Side-chain substitutions in a minibinder against a Planktothricoides protein

The target was a low-complexity protein from Planktothricoides, possibly a single domain of it. Its site spanned loops and strands, where hydrophobic side chains lay among polar and charged ones.

Target sequence: MGDRRRLVWEIVNQQAEGANLEGVNLAGANLKGANLEAAYLKNATLDNAKLENANLTGANLMNANLQRATLKQAKLISATLKGANLANADLEAANLYIANLRDAQLQGINLKDANVQGAILPGGESKEAFDESDESDESDESDESDESTSN

Starting binder, 73 residues long: MIKFITEEMIEEIIKKLKDPDQKAALQKLLKRIGLSPDASPEEILEKVKEGGEKNEDYEDFLETLLQLYKEVQ

Folding the sequences together gives this model.
């Protein structure tokens, strides 16, 4: 819709630092490089959003849906992601210094080269080397892969 | 786990943050809860006390402040 496209344009071009974006639908939006410092994004829908290089320092992303979002090189310093859904999100090289990830869903997340120093993990512990590679999380069964028997 | 912070601990955070990114992190955290980026330790402590444990945004703020205190030790 035009209203959503206008909101995205405003975020990217007019600095949304401190903006109240609680509960907004930004699914799939292109927010690369946006300045969202200290923004209120609680309960926002950001699944599949493109947030590469965005600045989310201090942002409130509590309970936000970030499934499959791309956050490569994003700044998430001191952001709260409590309860957020980050399943399959790509946070390669993101800066999560002292971010709060308590209760977040991290299945399939990519944290390669991310800075997780001081971050509070889903169980409430600090993790200084979260990216120890132990990803034995095989996928579930996506095997209906195609069932497109109708192909 | 300790769930309170003193004015002296907040002073220590402010004094020991030398990395510009860490200073910006504190300033944006303060802005998120309605404080000036130049808020004094006393103002910060009062904000923590006002929120108490019944407001999840202030509980998150306290958790993050305590984590930052640990990081500057």
């Amino acid at each position: 819709m035009g209203d959503r496209r206008r909101l995205v344009w405003e975020i990217v071009n007019q600095q949304a630092e401190g903006a109240n974006l609680e509960g907004v639908n930004l699914a799939g939006a292109n927010l690369k490089g946006a300045n969202l410092e200290a923004a209120y994004l609680k309960n926002a829908t950001l699944d599949n959003a493109k947030l590469e290089n965005a600045n989310l320092t201090g942002a409130n992303l509590m309970n936000a849906n970030l499934q499959r979002a791309t956050l490569k090189q994003a700044k998430l310093i001191s952001a709260t992601l409590k309860g957020a859904n980050l399943a399959n999100a790509d946070l390669e090289a993101a800066n999560l210094y002292i971010a709060n990830l308590r209760d977040a869903q991290l299945q399939g997340i990519n944290l390669k080269d991310a800075n997780v120093q001081g971050a509070i993990l889903p169980g409430g512990e600090s993790k200084e080397a979260f990216d120890e590679s132990d990803e034995s999380d095989e996928s579930d069964e996506s095997d209906e892969s195609d069932e497109s028997t109708s192909n | 786990m300790i769930k309170f912070i003193t004015e002296e601990m907040i002073e220590e955070i402010i004094k020991k943050l030398k990395d510009p990114d860490q200073k910006a992190a504190l300033q944006k955290l303060l802005k998120r809860i309605g404080l000036s980026p130049d808020a004094s330790p006393e103002e910060i402590l009062e904000k923590v006390k006002e929120g108490g444990e019944k407001n999840e945004d202030y509980e998150d703020f306290l958790e993050t402040l305590l984590q930052l205190y640990k990081e500057v030790q």

All structures and outcomes here were computed predictions, and none was measured.

The binder met the target mainly through helices 2 and 4. Helix 2 ran from the target's Tyr97, past Ile77, to the acidic Glu17 and Glu37 and the backbone around Gly58. Helix 4 and the loop before it reached from the target's Lys42, across Thr80, to Ile98 and Ile120. Each variant was built on the best design so far, the incumbent, and compared with it. Substitutions were carried forward only when a variant became the incumbent.

The first variant changed Asp60 to Leu and Glu63 to Pro, and was predicted to destabilize the complex severely. On helix 4, Asp60 had hydrogen-bonded to the target's Thr80 and Asn100, while Glu63 had formed a salt bridge with its Arg102. No reliable binding arrangement emerged. Neither new side chain could supply those bonds, and proline tends to break helices, so either substitution may have been responsible.

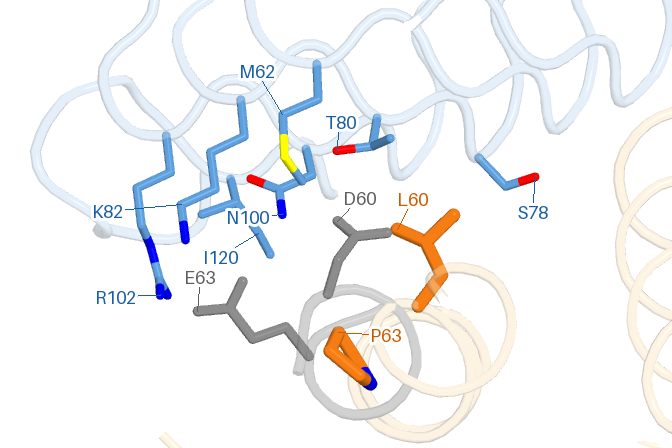
Asp60 to Leu and Glu63 to Pro near target Thr80, Asn100 and Arg102, with old side chains gray, new ones orange and target residues blue. Each close-up shows one of several predicted models, with close polar atoms joined by dashes; the text goes by what most predictions agree on, which may be fewer bonds.

Changing Ala25 to Leu and Glu71 to Lys was predicted to diminish binding greatly. Ala25, on helix 2, had rested against the target's Ile77, and Glu71, on helix 4, had touched its Tyr97 and hydrogen-bonded to Gln117. The binder's position became uncertain. Crowding at 25 or charge reversal at 71 might explain this, even though lysine removed a like-charge pairing with the target's Glu128.

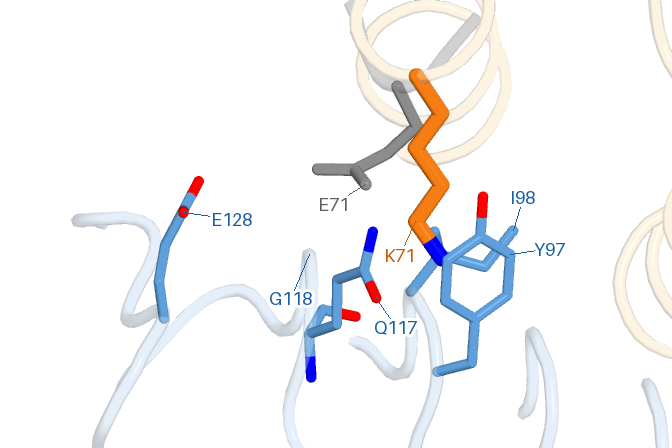
Glu71 to Lys, overlaid on the earlier pose, near target Tyr97, Gln117 and Glu128.

A variant with Ala24 to Ser and Gln67 to Leu underperformed badly in silico. Ala24 of helix 2 had only grazed the target's Thr57, whereas Gln67 of helix 4 had lain against its Ile98 and Ile120 and bonded to the Gly118 backbone. The complex could not be modelled with confidence. Losing the glutamine amide seemed the likelier cause, though it was not tested alone.

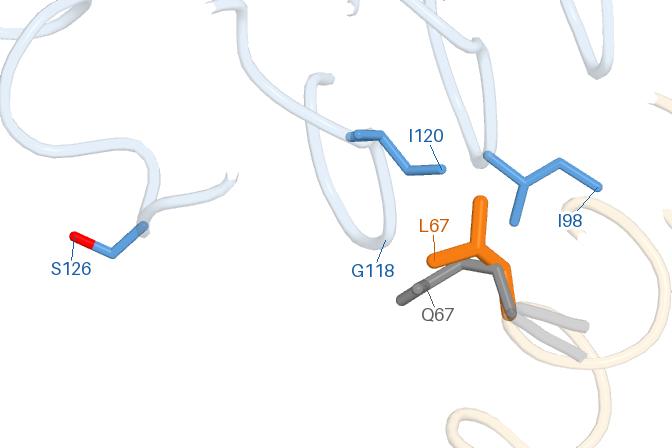
Gln67 to Leu beside target Ile98, Gly118 and Ile120.

With Asp19 to Gly and Lys31 to Glu, predicted binding was essentially unchanged, and the incumbent stayed. Loop position 19 made no lasting contact in either form. On helix 2, Glu31 gave up the lysine's salt bridge to the target's Glu17 and its contact with Ala38. That bridge may have been dispensable, or offset by a new hydrogen bond from binder Asp21 to target Asn95.

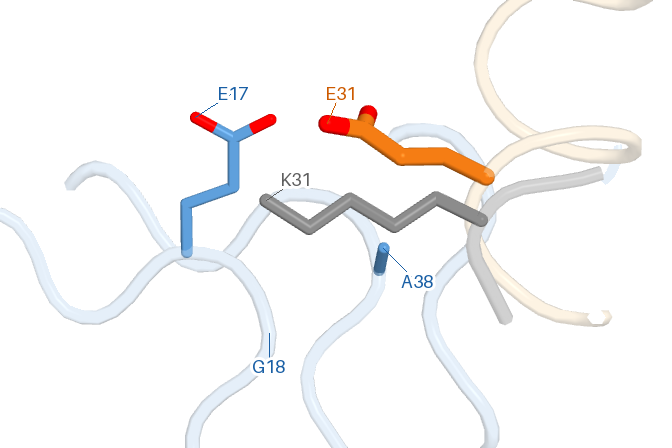
Lys31 to Glu with target Glu17 and Ala38.

After Asp21 to Met and Arg32 to Ser, both on helix 2, the modelled interface deteriorated. Asp21 had merely brushed the target's Lys75 and Ile77, but Arg32 had hydrogen-bonded to its backbone at Gly58, Ala59 and Ser78. The variant found no convincing placement, perhaps because serine was too short to reach those groups.

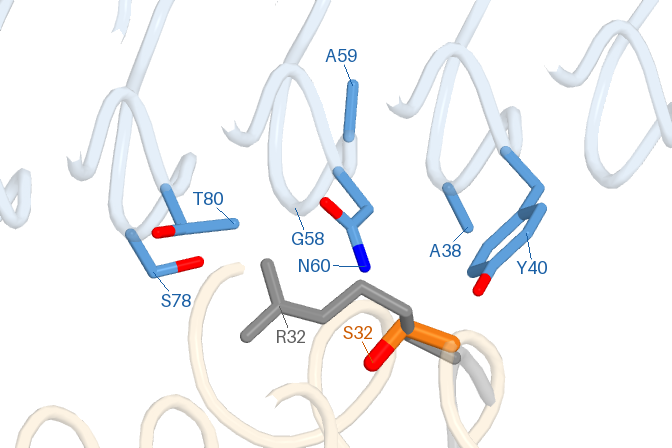
Arg32 to Ser among target Tyr40, Gly58, Ala59 and Ser78.

Leu29 to Gly with Asp57 to Gly was predicted to destabilize the complex strongly. Leu29 of helix 2 had lightly touched the target's Ser78, and Asp57 of helix 4 had paired with its Lys42 and hydrogen-bonded to its Asn60. No dependable complex resulted. Glycine lacks a side chain and favors flexibility, so it may have loosened the helices as well as removing contacts.

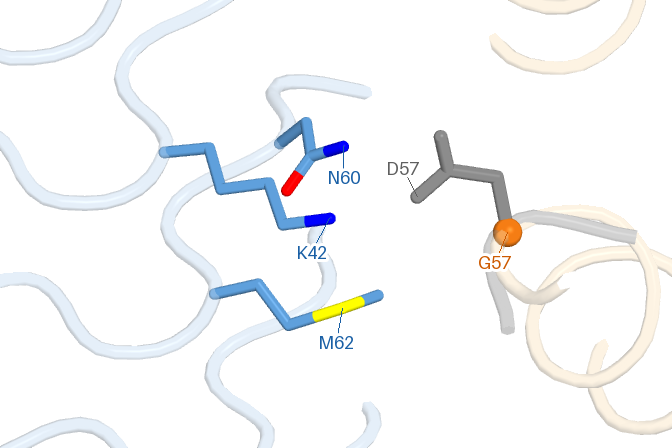
Asp57 to Gly, overlaid on the earlier pose, near target Lys42, Asn60 and Met62.

The next variant, Glu56 to Ile and Glu71 to Arg, underperformed by a wide margin in silico. From its loop, Glu56 had formed a salt bridge with the target's Lys42 and leaned on Met62, while Glu71 had engaged target Tyr97 and Gln117. The new contacts could not be assigned reliably. This was again consistent with a positive charge being unwelcome at 71, but the loss of the acid at 56 could also explain it.

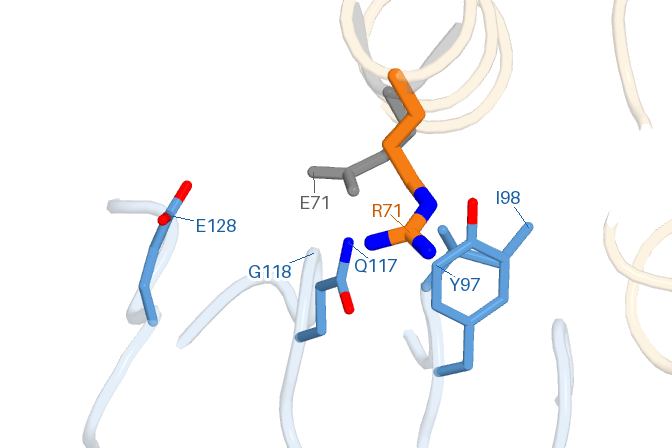
Glu71 to Arg, overlaid on the earlier pose, near target Tyr97, Gln117 and Glu128.

Changing Gln27 to Glu and Asp57 to Glu was predicted to boost binding, and this variant became the incumbent. Position 27 on helix 2 had no persistent contact before or after. Glu57 kept the bonds to the target's Lys42 and Asn60 and also reached its Met62, plausibly thanks to the extra methylene group. Elsewhere, binder Asp21 gained contacts with target Asn95 and Tyr97, so the benefit may have been spread across the interface.

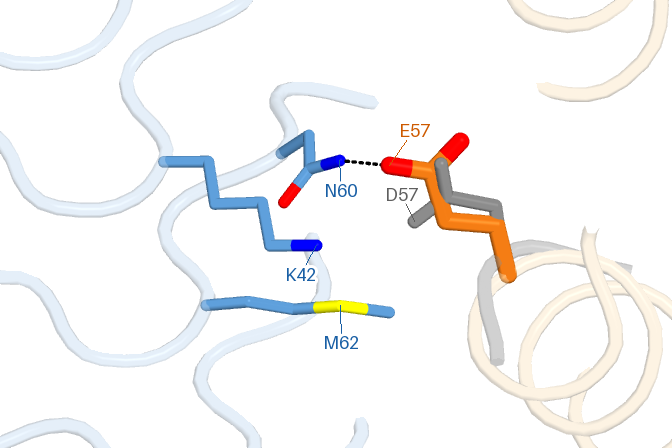
Asp57 to Glu with target Lys42, Asn60 and Met62.

With Arg32 to Lys and Asp60 to Asn, the modelled interface deteriorated sharply. Arg32 had bonded to the target's backbone at Gly58 and Ala59, and Asp60 to its Thr80 and Asn100. The binder could no longer be placed with confidence. Both substitutions were chemically conservative, and the old contacts alone did not explain so large an effect.

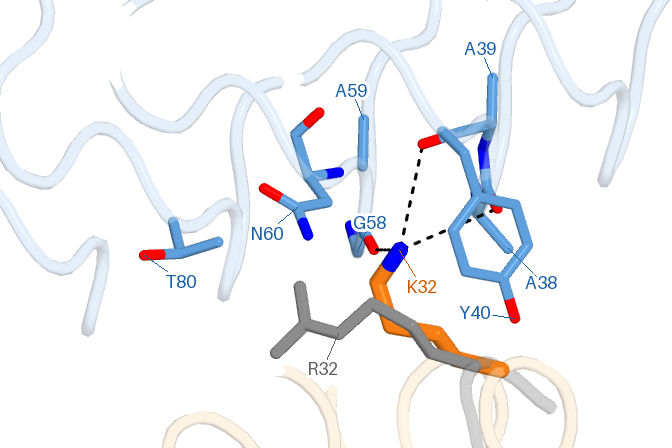
Arg32 to Lys near target Tyr40, Gly58 and Ala59.

A variant carrying Lys28 to Val and Asp60 to Asn outperformed the incumbent in silico and replaced it. On helix 2, Lys28 had formed salt bridges with the target's Glu17 and Glu37. Valine lost these but nestled against target Glu37, Ala38, Thr57 and Gly58, suggesting that fit mattered more than charge here, especially as binder Lys31 now also paired with Glu37. The binder's Asn60 stayed against target Thr80 and exchanged the aspartate's hydrogen bonds for one to Lys82. Asparagine was therefore acceptable in this setting.

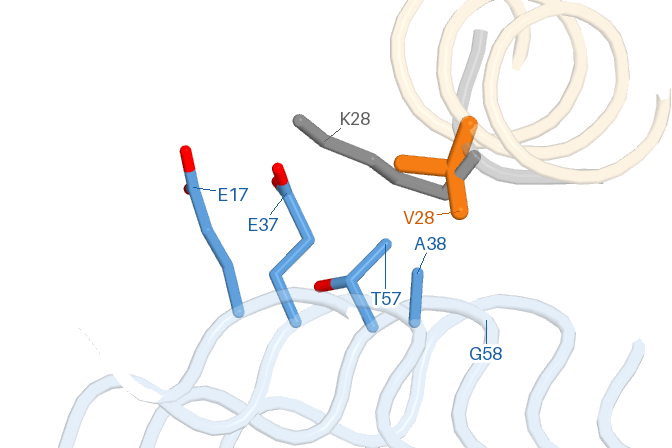
Lys28 to Val among target Glu17, Glu37, Ala38 and Thr57.

Asp21 to Asn with Arg32 to Lys was predicted to stabilize the complex, giving a new incumbent. Asn21 retained the hydrogen bond to the target's Asn95 and contact with Tyr97, but left Ile77. Lys32 still lay against target Ala38 and Tyr40 and bonded to the Gly58 backbone, though no longer to that of Ala38. Binder Glu57 gained contact with Tyr40. These shifts did not clearly explain the gain. Notably, the binder's Lys32 and Asn60, earlier so unfavorable together, were accepted alongside Val28 and Asn21: their effect depended on the surrounding sequence.

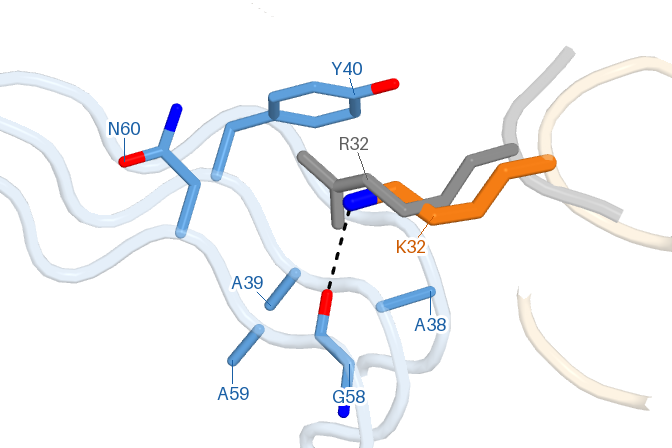
Arg32 to Lys beside target Ala38, Tyr40 and Gly58.

Changing Val28 to Ile and Lys31 to Arg was predicted to diminish binding. Arg31 preserved the salt bridges to the target's Glu17 and Glu37, while Ile28 touched its Glu37 and Thr57 but lost Ala38. The larger side chain at 28 may have fitted less well, although a cost from arginine could not be excluded.

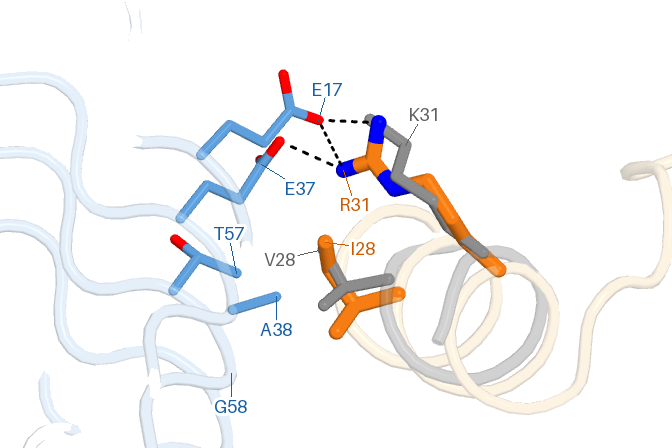
Val28 to Ile and Lys31 to Arg with target Glu17, Glu37, Ala38 and Thr57.

Ala25 to Lys combined with Glu63 to Arg underperformed heavily in silico. Ala25 had sat just within reach of the target's Ile77, Ser78 and Ile98, and Glu63 had rested on its Ile120. No trustworthy binding mode appeared. Lysine may have lacked room, and arginine may have been repelled by the target's Arg102.

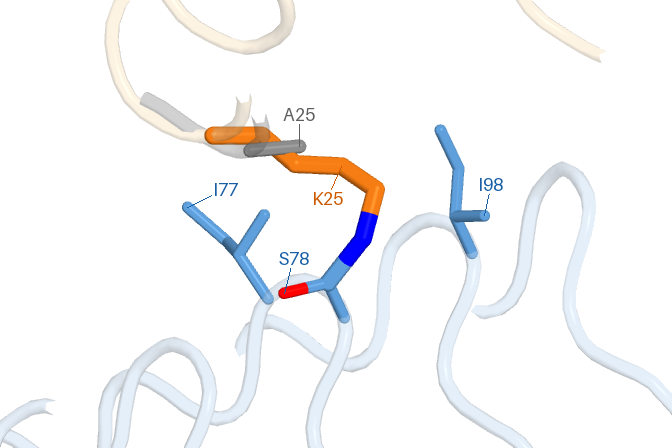
Ala25 to Lys near target Ile77, Ser78 and Ile98.

Following Val28 to Pro and Glu59 to Gln, the modelled interface deteriorated greatly. Pro28 kept contact with the target's Glu37 and Thr57 but not Ala38, and binder Lys31 lost its bridge to Glu37. Position 59 on helix 4 gave up only a glancing contact with target Lys82. Proline, which cannot donate a backbone hydrogen bond, plausibly disturbed helix 2.

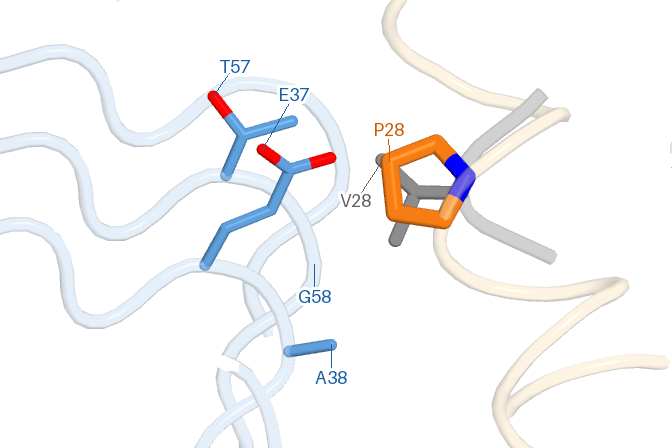
Val28 to Pro beside target Glu37, Ala38 and Thr57.

A variant with Lys32 to Arg and Glu71 to Gln performed about equally in silico and was not kept. Arg32 restored a bond to the target's Ala38 backbone. Gln71 reproduced the glutamate's hydrogen bonds to target Tyr97 and Gln117 and its packing against Tyr97 and Ile98. Unless opposing effects cancelled, shape and hydrogen bonding seemed more important at 71 than negative charge.

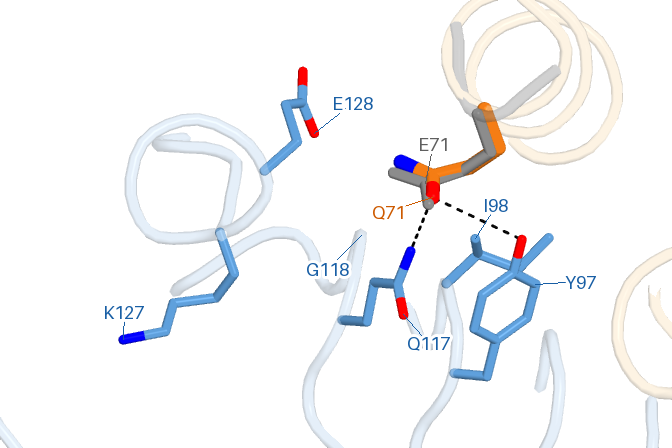
Glu71 to Gln with target Tyr97, Ile98 and Gln117.

Changing the binder's Val28 to Asn and Asn60 to His was predicted to destabilize the complex. Asn28 hydrogen-bonded to the target's Glu37 and Thr57 backbone, but lost valine's packing against Glu37 and Ala38. His60 traded the bond to target Lys82 for one to the Ser78 backbone. New hydrogen bonds need not help, since polar groups must shed water to form them.

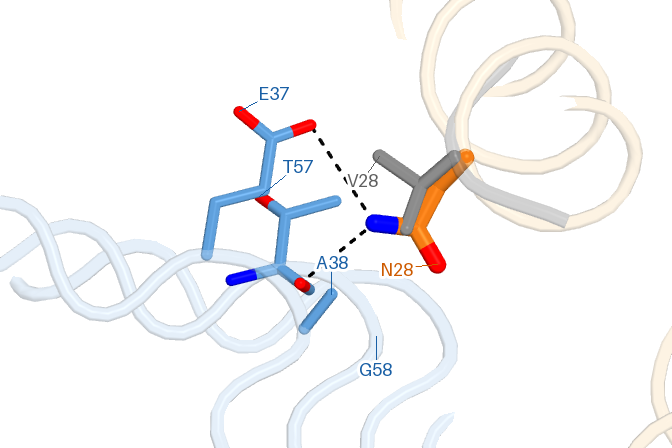
Val28 to Asn near target Glu37, Ala38 and Thr57.

With Gln22 to Val and Glu57 to Arg, the binder underperformed in silico. On helix 2, Gln22 had both packed against and hydrogen-bonded to the target's Tyr97, which valine only skimmed. Arg57 lost the bond to the target's Asn60 and scarcely reached its Tyr40. Either loss could have mattered, as could a positive charge near target Lys42.

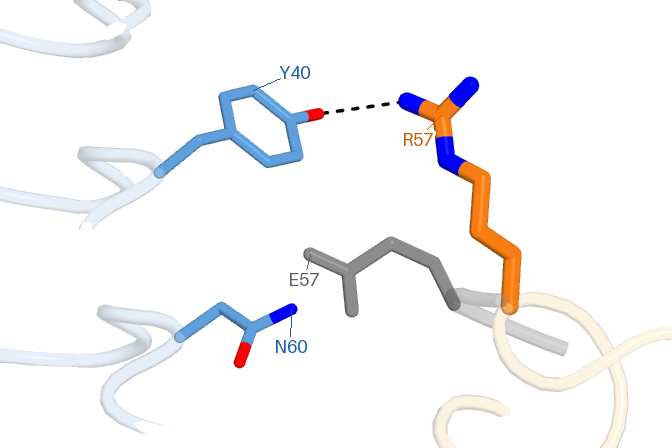
Glu57 to Arg with target Tyr40 and Asn60.

Leu68 to Phe and Lys70 to Leu, both on helix 4, were together predicted to diminish binding sharply. Phe68 lay on the target's Ile98 as leucine had, but Leu70 lost the lysine's salt bridge to its Glu128. Hydrogen bonds from binder Gln67 to target Ser126 and from binder Glu71 to target Tyr97 also disappeared. The missing charge, or displacement by the bulkier ring, may have been the cause.

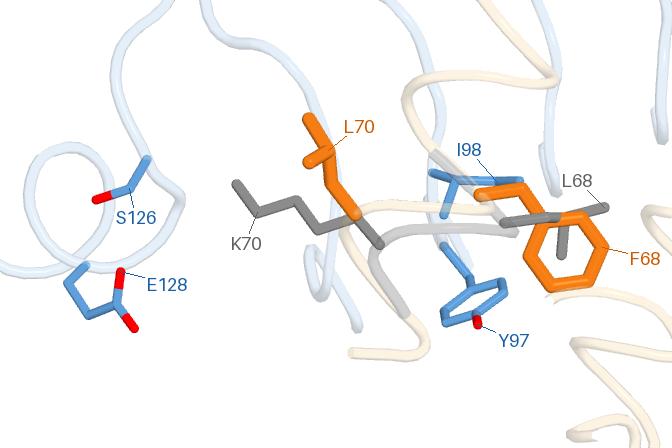
Leu68 to Phe and Lys70 to Leu near target Tyr97, Ile98, Ser126 and Glu128.

Changing Ala25 to Met and Gln67 to Phe was predicted to destabilize the complex severely. Ala25 had lightly contacted the target's Ile77, Ser78 and Ile98, and Gln67 had bonded to its Ser126 and Gly118 backbone. The binder's placement was unresolved. Both replacements added bulk, and phenylalanine could not make the amide's bonds, so crowding and lost polarity were both plausible causes.

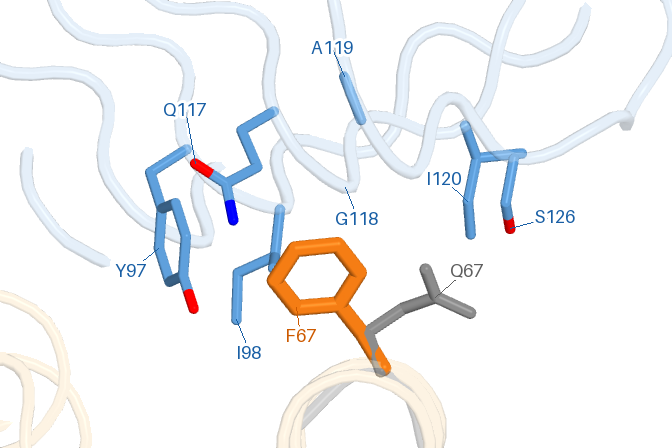
Gln67 to Phe, overlaid on the earlier pose, among target Ile98, Gly118, Ile120 and Ser126.

The best design overall carried Asp21 to Asn, Gln27 to Glu, Lys28 to Val, Arg32 to Lys, Asp57 to Glu and Asp60 to Asn. It far outperformed the starting binder in silico, and its interface was modelled with confidence.

Final sequence: MIKFITEEMIEEIIKKLKDPNQKAALEVLLKKIGLSPDASPEEILEKVKEGGEKNEEYENFLETLLQLYKEVQ

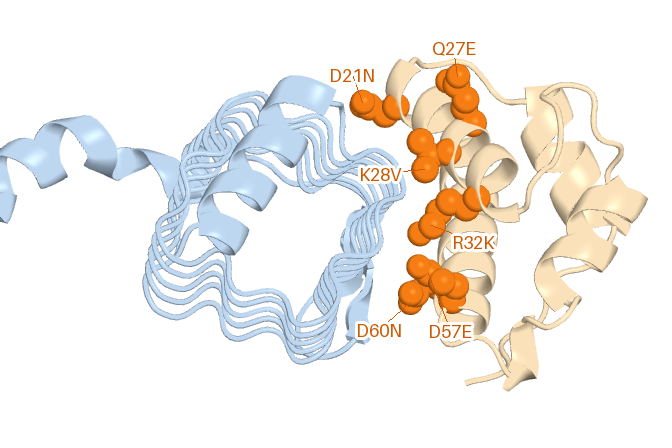
The whole final complex, with the target pale blue, the binder pale orange and side chains that differ from the start as orange spheres.

Because substitutions came in pairs, the preferences at individual positions remained inferences. On binder helix 2, the predictions favored amides at 21 and 22 for the target's Asn95 and Tyr97, a small residue at 25, and a compact valine at 28 against target Glu37, Ala38 and Thr57. They also favored a long basic side chain at 32 reaching the target's Gly58 backbone, with the choice of lysine or arginine depending on context. Binder Lys31 complemented target Glu17 and Glu37, although it had seemed dispensable in the starting design.

On and just before helix 4, the predictions favored glutamates at 56 and 57 toward the target's Lys42, Tyr40 and Asn60, and a small polar residue at 60 beside its Thr80. Further along, they favored Gln67 and Leu68 over target Ile98, Lys70 opposite target Glu128, and glutamate or glutamine at 71 for target Tyr97 and Gln117. They disfavored variants with proline or glycine in the contact helices, bulk at 25 or 68, hydrophobic replacements at 22, 67 or 70, or positive charge at 57, 63 or 71.